# Mutating a nanobody against a DUF3892 domain-containing protein

The target was a DUF3892 domain-containing protein from Betaproteobacteria bacterium.

Target sequence: MSARRIKAVRTRRLKGNEEVTHLGEGPGSGYRWLSVREVIRAIEAGERFYIEAGSESLLLSVQKASDGRKSLAVGFEPSAELLLTLPRDPG

Starting nanobody, numbered sequentially: QVQLQESGGGLVEAGGSLRLSCLGSGLTFSVDNMGWFRQAPGKEREFVASINSLFDVTNYADSVKGRFTISRDNAKNTVYLQMSSLKPEDTAVYYCAGYFGREGVVWGQGTQVTVSS

All structures and binding outcomes here came from computation, not experiment.

## Y99V + V105I

With Y99V + V105I in CDR3, the modelled interaction became far stronger. The starting nanobody had no reliable placement, whereas V99 now lay against target G75 and F76, and I105 against F76 and P78. Branched aliphatic side chains plausibly suited this hydrophobic loop, though neither mutation was tested alone. This candidate became the parent for further mutations.

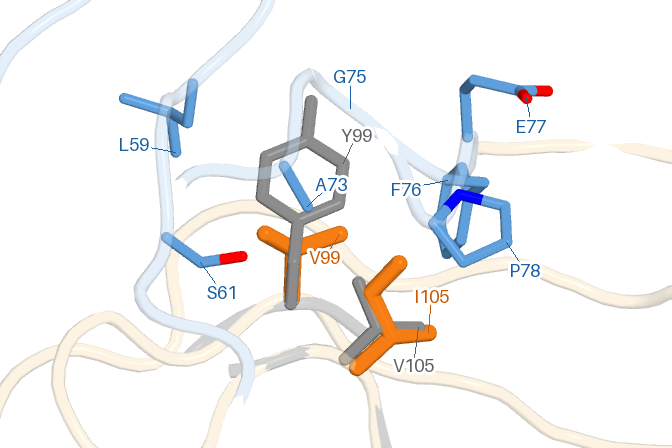
Y99V + V105I near target G75, F76 and P78, with old side chains gray, new ones orange and target residues blue. The close-ups each come from a single predicted structure, whose polar contacts are dashed; the text follows the consensus of the predictions, so the two can differ.

## G101N + G104A

The CDR3 pair G101N + G104A made binding far less likely, by the model. Both glycines had formed backbone hydrogen bonds with the strand residue V62 of the target, and the candidate could no longer be placed reliably. Either new side chain may have disturbed that pairing.

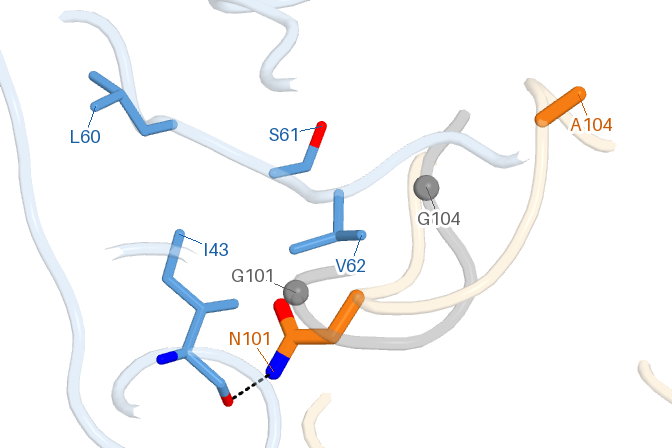
G101N + G104A near target S61 and V62.

## G101R

G101R alone left the modelled interaction far weaker. The backbone bond to target V62 survived, and the arginine reached target I43 and R48. That brought like charges together, so repulsion from R48 was a likely cost.

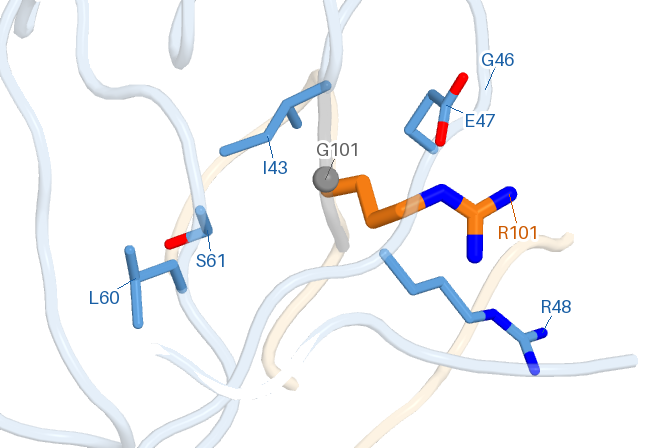
G101R near target I43 and R48.

## R102K + G104H

Predicted binding fell sharply with R102K + G104H in CDR3. Lysine preserved the contact with target E44. Histidine hydrogen-bonded to target S61 and the E77 backbone and touched Q63, A73 and F76, but gave up the backbone bond to V62, while binder I105 left target P78. The new contacts apparently could not compensate, although the lysine may also have contributed.

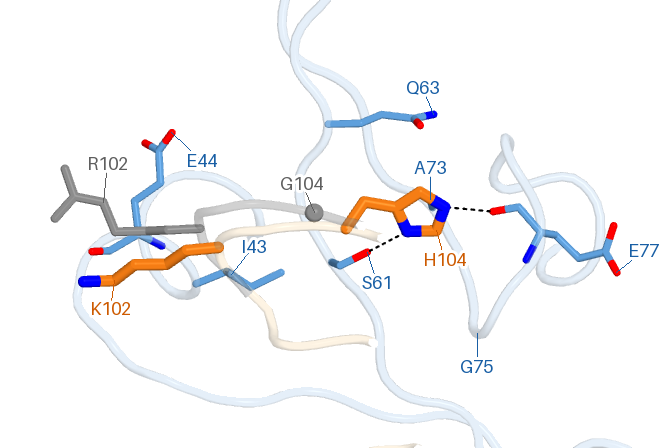
R102K + G104H near target E44, S61, Q63 and E77.

## S50Y + G98R

The candidate carrying S50Y + G98R was far less likely to bind, by the model, and was also dropped. Binder S50 in CDR2 and G98 in CDR3 had only grazed target F76. With large replacements, no dependable complex emerged, perhaps because they crowded the space that ring needed.

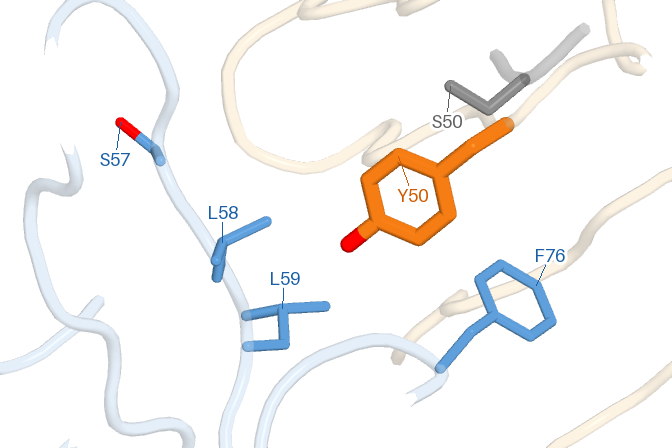
S50Y near target L59 and F76.

## N33Q

N33Q in CDR1 strengthened the modelled interaction. Glutamine retained asparagine's contact with target F76 and added a hydrogen bond to the backbone of target L59. Its extra methylene probably gave the amide enough reach. This candidate became the parent.

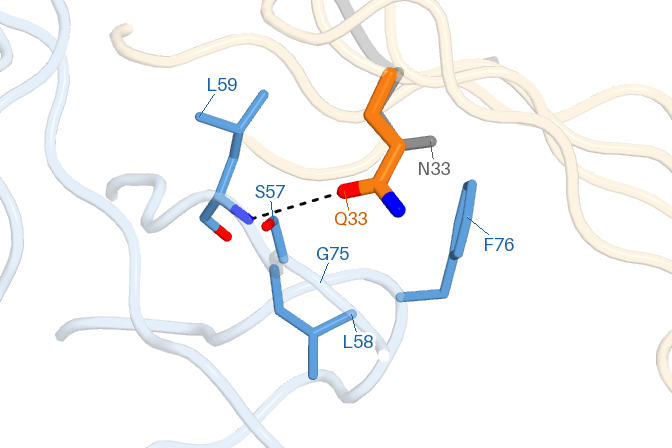
N33Q near target L59 and F76.

## S53I + G101A

Binding became more likely, by the model, with S53I + G101A, and both were carried forward. Position 53 in CDR2 made no lasting contact before or after. A101 kept the backbone bond to target V62 and met R48 without arginine's charge. Binder Q33 and F55 also settled against target L59, and binder N59 hydrogen-bonded to target E56. The fit seemed to tighten broadly, but neither mutation could be credited alone.

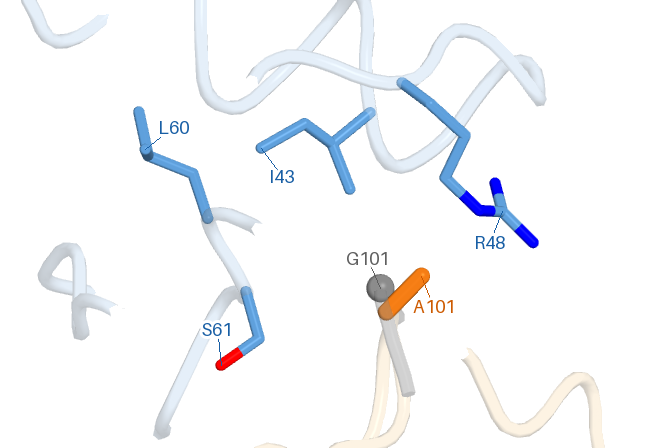
G101A near target I43 and R48.

## V57T

V57T in CDR2 left the modelled interaction essentially unchanged. Neither valine nor the similarly shaped, more polar threonine engaged the target consistently, and the parent was retained.

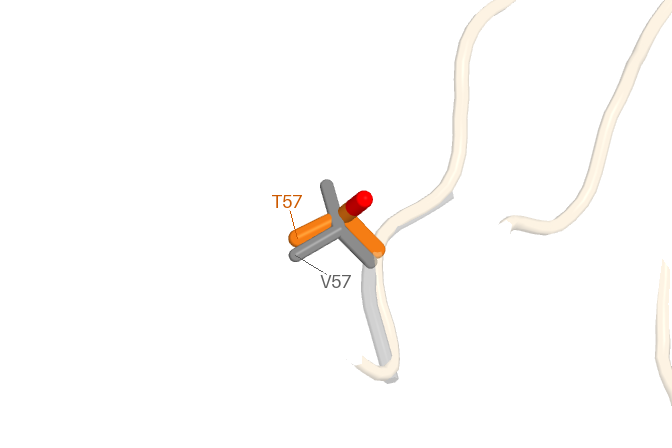
V57T, with no target residue close enough to draw.

## F55I + V99I

A far weaker modelled interaction followed F55I + V99I. In CDR2, F55 had rested against target Y50, S57 and L59, whereas isoleucine only brushed S57. The hydrogen bonds from binder N52 to the target S57 backbone and from binder N59 to target E56 also disappeared. I99 kept valine's contacts with target G75 and F76, making the missing ring the likelier, though unproven, cause.

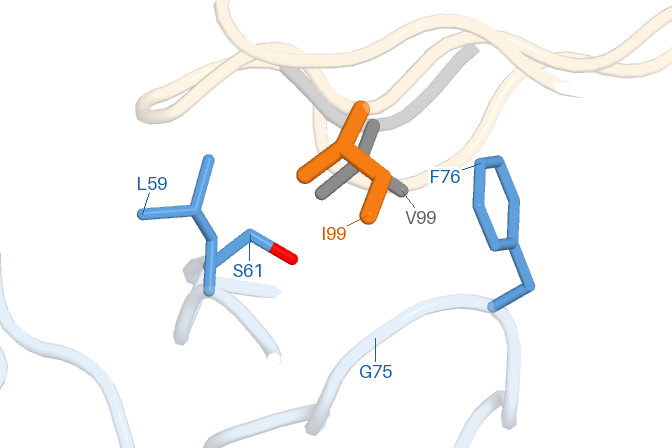
V99I near target G75 and F76.

## D32L + F100M

D32L + F100M lowered the predicted likelihood of binding. Leucine in CDR1 still touched target R48 and L59 but could not form aspartate's salt bridge with R48. Position 100 in CDR3 remained marginal, skimming target S61 and now V62. The lost charge pair offered a plausible explanation, though the mutations were not separated.

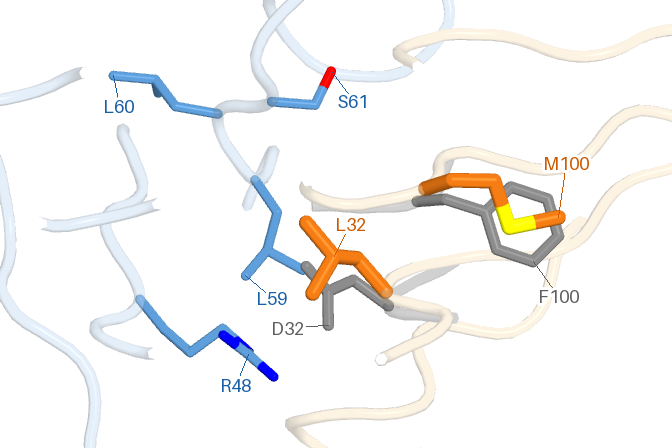
D32L + F100M near target R48, L59 and S61.

## F55S

On its own, F55S weakened the modelled interaction. Serine held none of the ring's contacts with target Y50, S57 and L59. Binder Q33 also lost its packing against target L59, and binder D32 and L54 lost theirs against R48. The phenylalanine therefore seemed to support its neighbors as well as cover the target's strands.

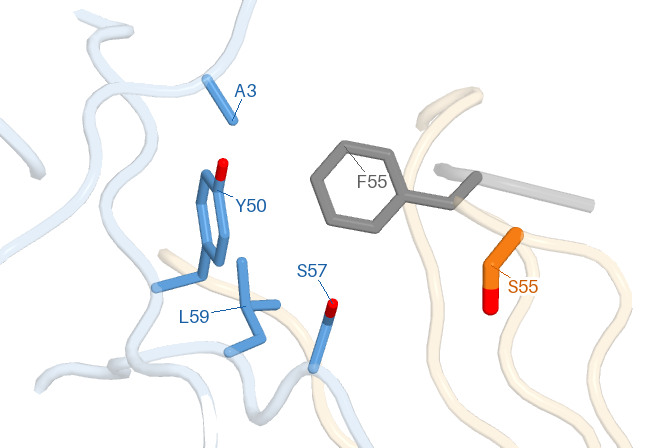
F55S near target Y50, S57 and L59.

## F29S

By the model, F29S in CDR1 made binding neither more nor less likely. Neither side chain had a persistent partner on the target, and the parent stayed as it was.

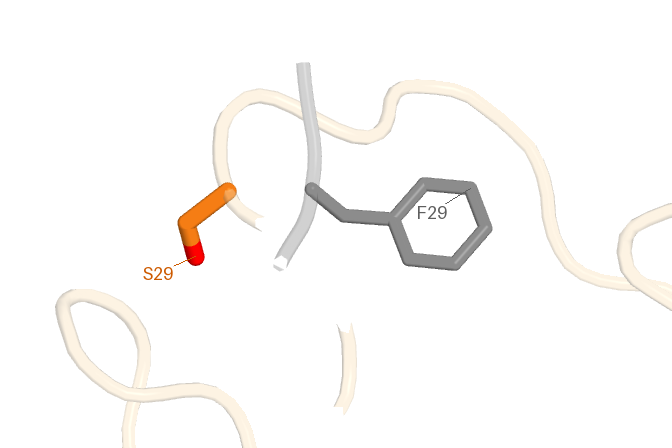
F29S, with no target residue within drawing range.

## F29S + V31P

Combining F29S + V31P gave a stronger modelled interaction and a new parent. Neither CDR1 position touched the target steadily before or after, so contacts did not explain the gain. Since F29S alone had been neutral, the proline probably mattered, alone or with the serine. It may have stiffened the loop leading into binder D32 and Q33.

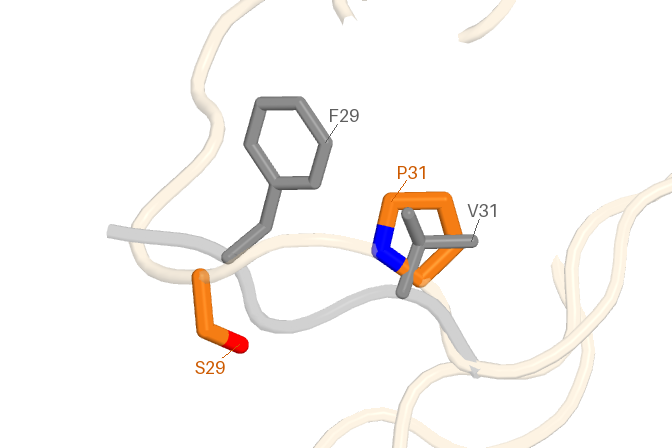
F29S + V31P, with no target residue near enough to show.

## G98T + R102Y

With G98T + R102Y in CDR3, the candidate was far less likely to bind, by the model. Threonine, like glycine, only grazed target F76. Tyrosine contacted target I43 in place of E44, where arginine had offered a complementary charge. Binder F55, V99 and I105 lost contact with target L59, G75 and E77, respectively, suggesting a wider shift that either mutation could have caused.

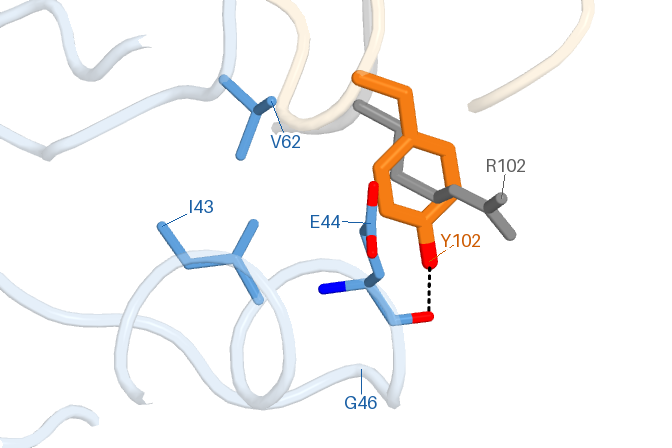
R102Y near target I43 and E44.

## L54V

L54V in CDR2 made no appreciable difference to the modelled interaction and was not kept. The shorter valine still met target L59 but no longer reached R48, and binder F55 slipped off target A3. Those contacts appeared dispensable.

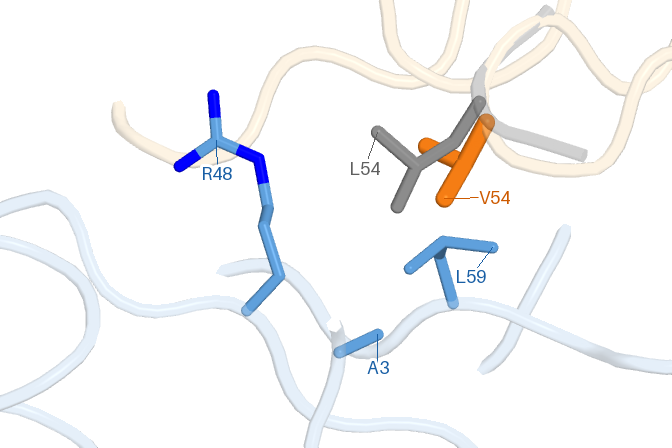
L54V near target A3, R48 and L59.

## A97S

Predicted binding held level with A97S at the base of CDR3. Serine lay against target F76 as alanine had, suggesting room for a small hydroxyl. The parent kept its alanine.

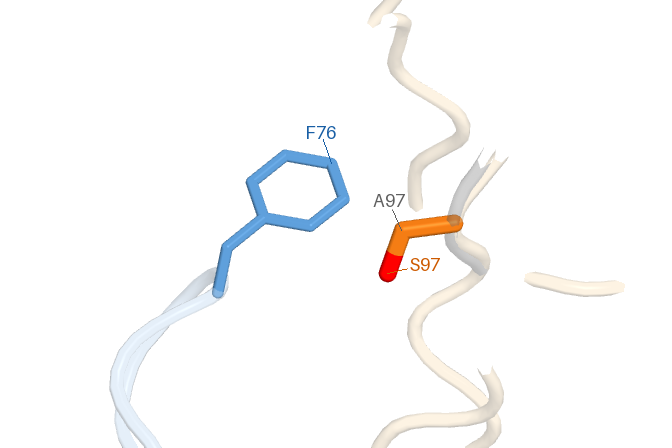
A97S beside target F76.

## Q33E + G35I

Q33E + G35I in CDR1 greatly weakened the modelled interaction, leaving no trustworthy placement. Q33 had hydrogen-bonded to the target L59 backbone and touched F76, which G35 only skimmed. Glutamate lacks the amide's hydrogen-bond donor and may have buried a charge, while isoleucine may have crowded F76. Either could have sufficed.

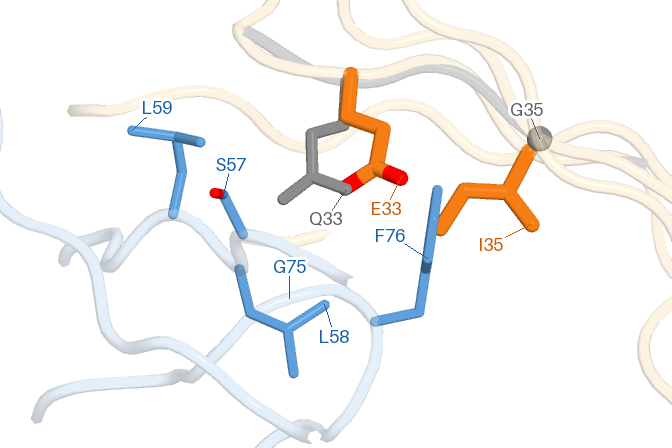
Q33E + G35I laid onto the parent's pose, near target L59 and F76.

## D32F

The single mutation D32F made binding far less likely, by the model. Like leucine earlier, phenylalanine touched target R48 and L59 without a salt bridge. Binder F55 also lost target A3 and L59, and binder A101 lost R48. Hydrophobic bulk seemed a poor substitute for the negative charge.

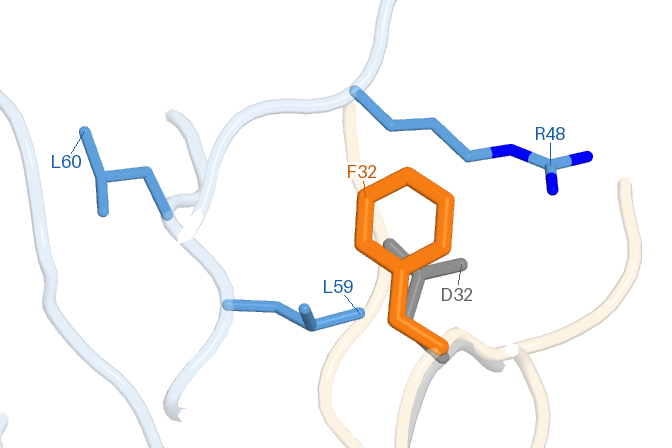
D32F near target R48 and L59.

## F55V + A101W

The modelled interaction was much weaker with F55V + A101W. Valine lost the ring's contacts with target A3, Y50, S57 and L59. Tryptophan touched target G46 and R48 but forfeited the backbone bond to V62, and binder Q33 lost its bond to target L59. Both mutations may have hurt, and the candidate was dropped.

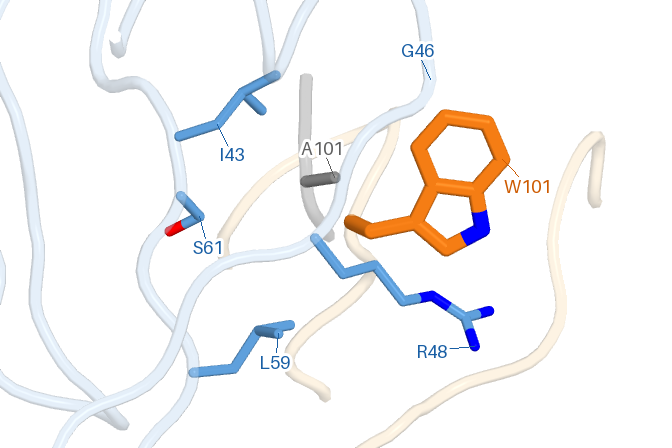
A101W near target G46 and R48.

## The resulting design and the target's preferences

The best design overall carried F29S + V31P + N33Q + S53I + Y99V + G101A + V105I. Its interface was confidently predicted, and it was far more likely to bind than the starting nanobody, by the model.

Final sequence: QVQLQESGGGLVEAGGSLRLSCLGSGLTSSPDQMGWFRQAPGKEREFVASINILFDVTNYADSVKGRFTISRDNAKNTVYLQMSSLKPEDTAVYYCAGVFAREGIVWGQGTQVTVSS

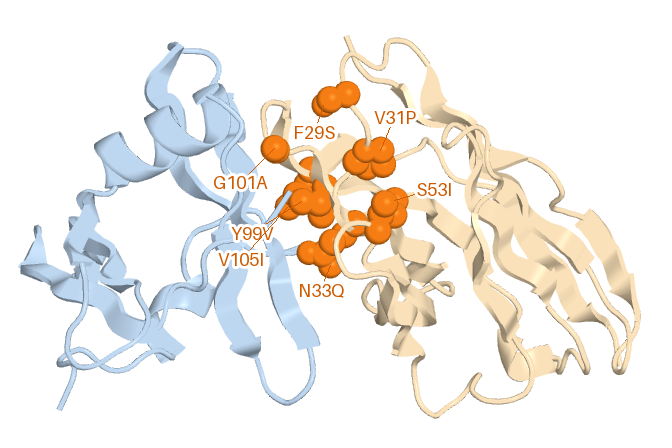
The final complex, with the target pale blue, the binder pale orange and side chains differing from the start as orange spheres.

The predictions favored a largely hydrophobic pocket around target F76, formed by binder Q33, framework F37, A97, V99 and I105. Along the target's strands, they favored aromatic F55 over Y50, S57 and L59, and a glutamine at binder position 33 to reach the L59 backbone. Binder N52 and N59 added hydrogen bonds to the target S57 backbone and E56.

Target R48 was best met by an acidic residue at binder position 32, while binder R102 lay against target E44. Backbone pairing with target V62 went with small binder residues, alanine or glycine at 101 and glycine at 104. Proline at binder position 31 appeared to help indirectly, and positions 54, 57 and 97 tolerated conservative changes.

The model argued most directly against placing a positive charge beside target R48, replacing binder D32 with a hydrophobe, or removing the F55 ring. Larger residues at binder positions 35, 50, 98 and 104 also looked risky, although they were only tested alongside other mutations.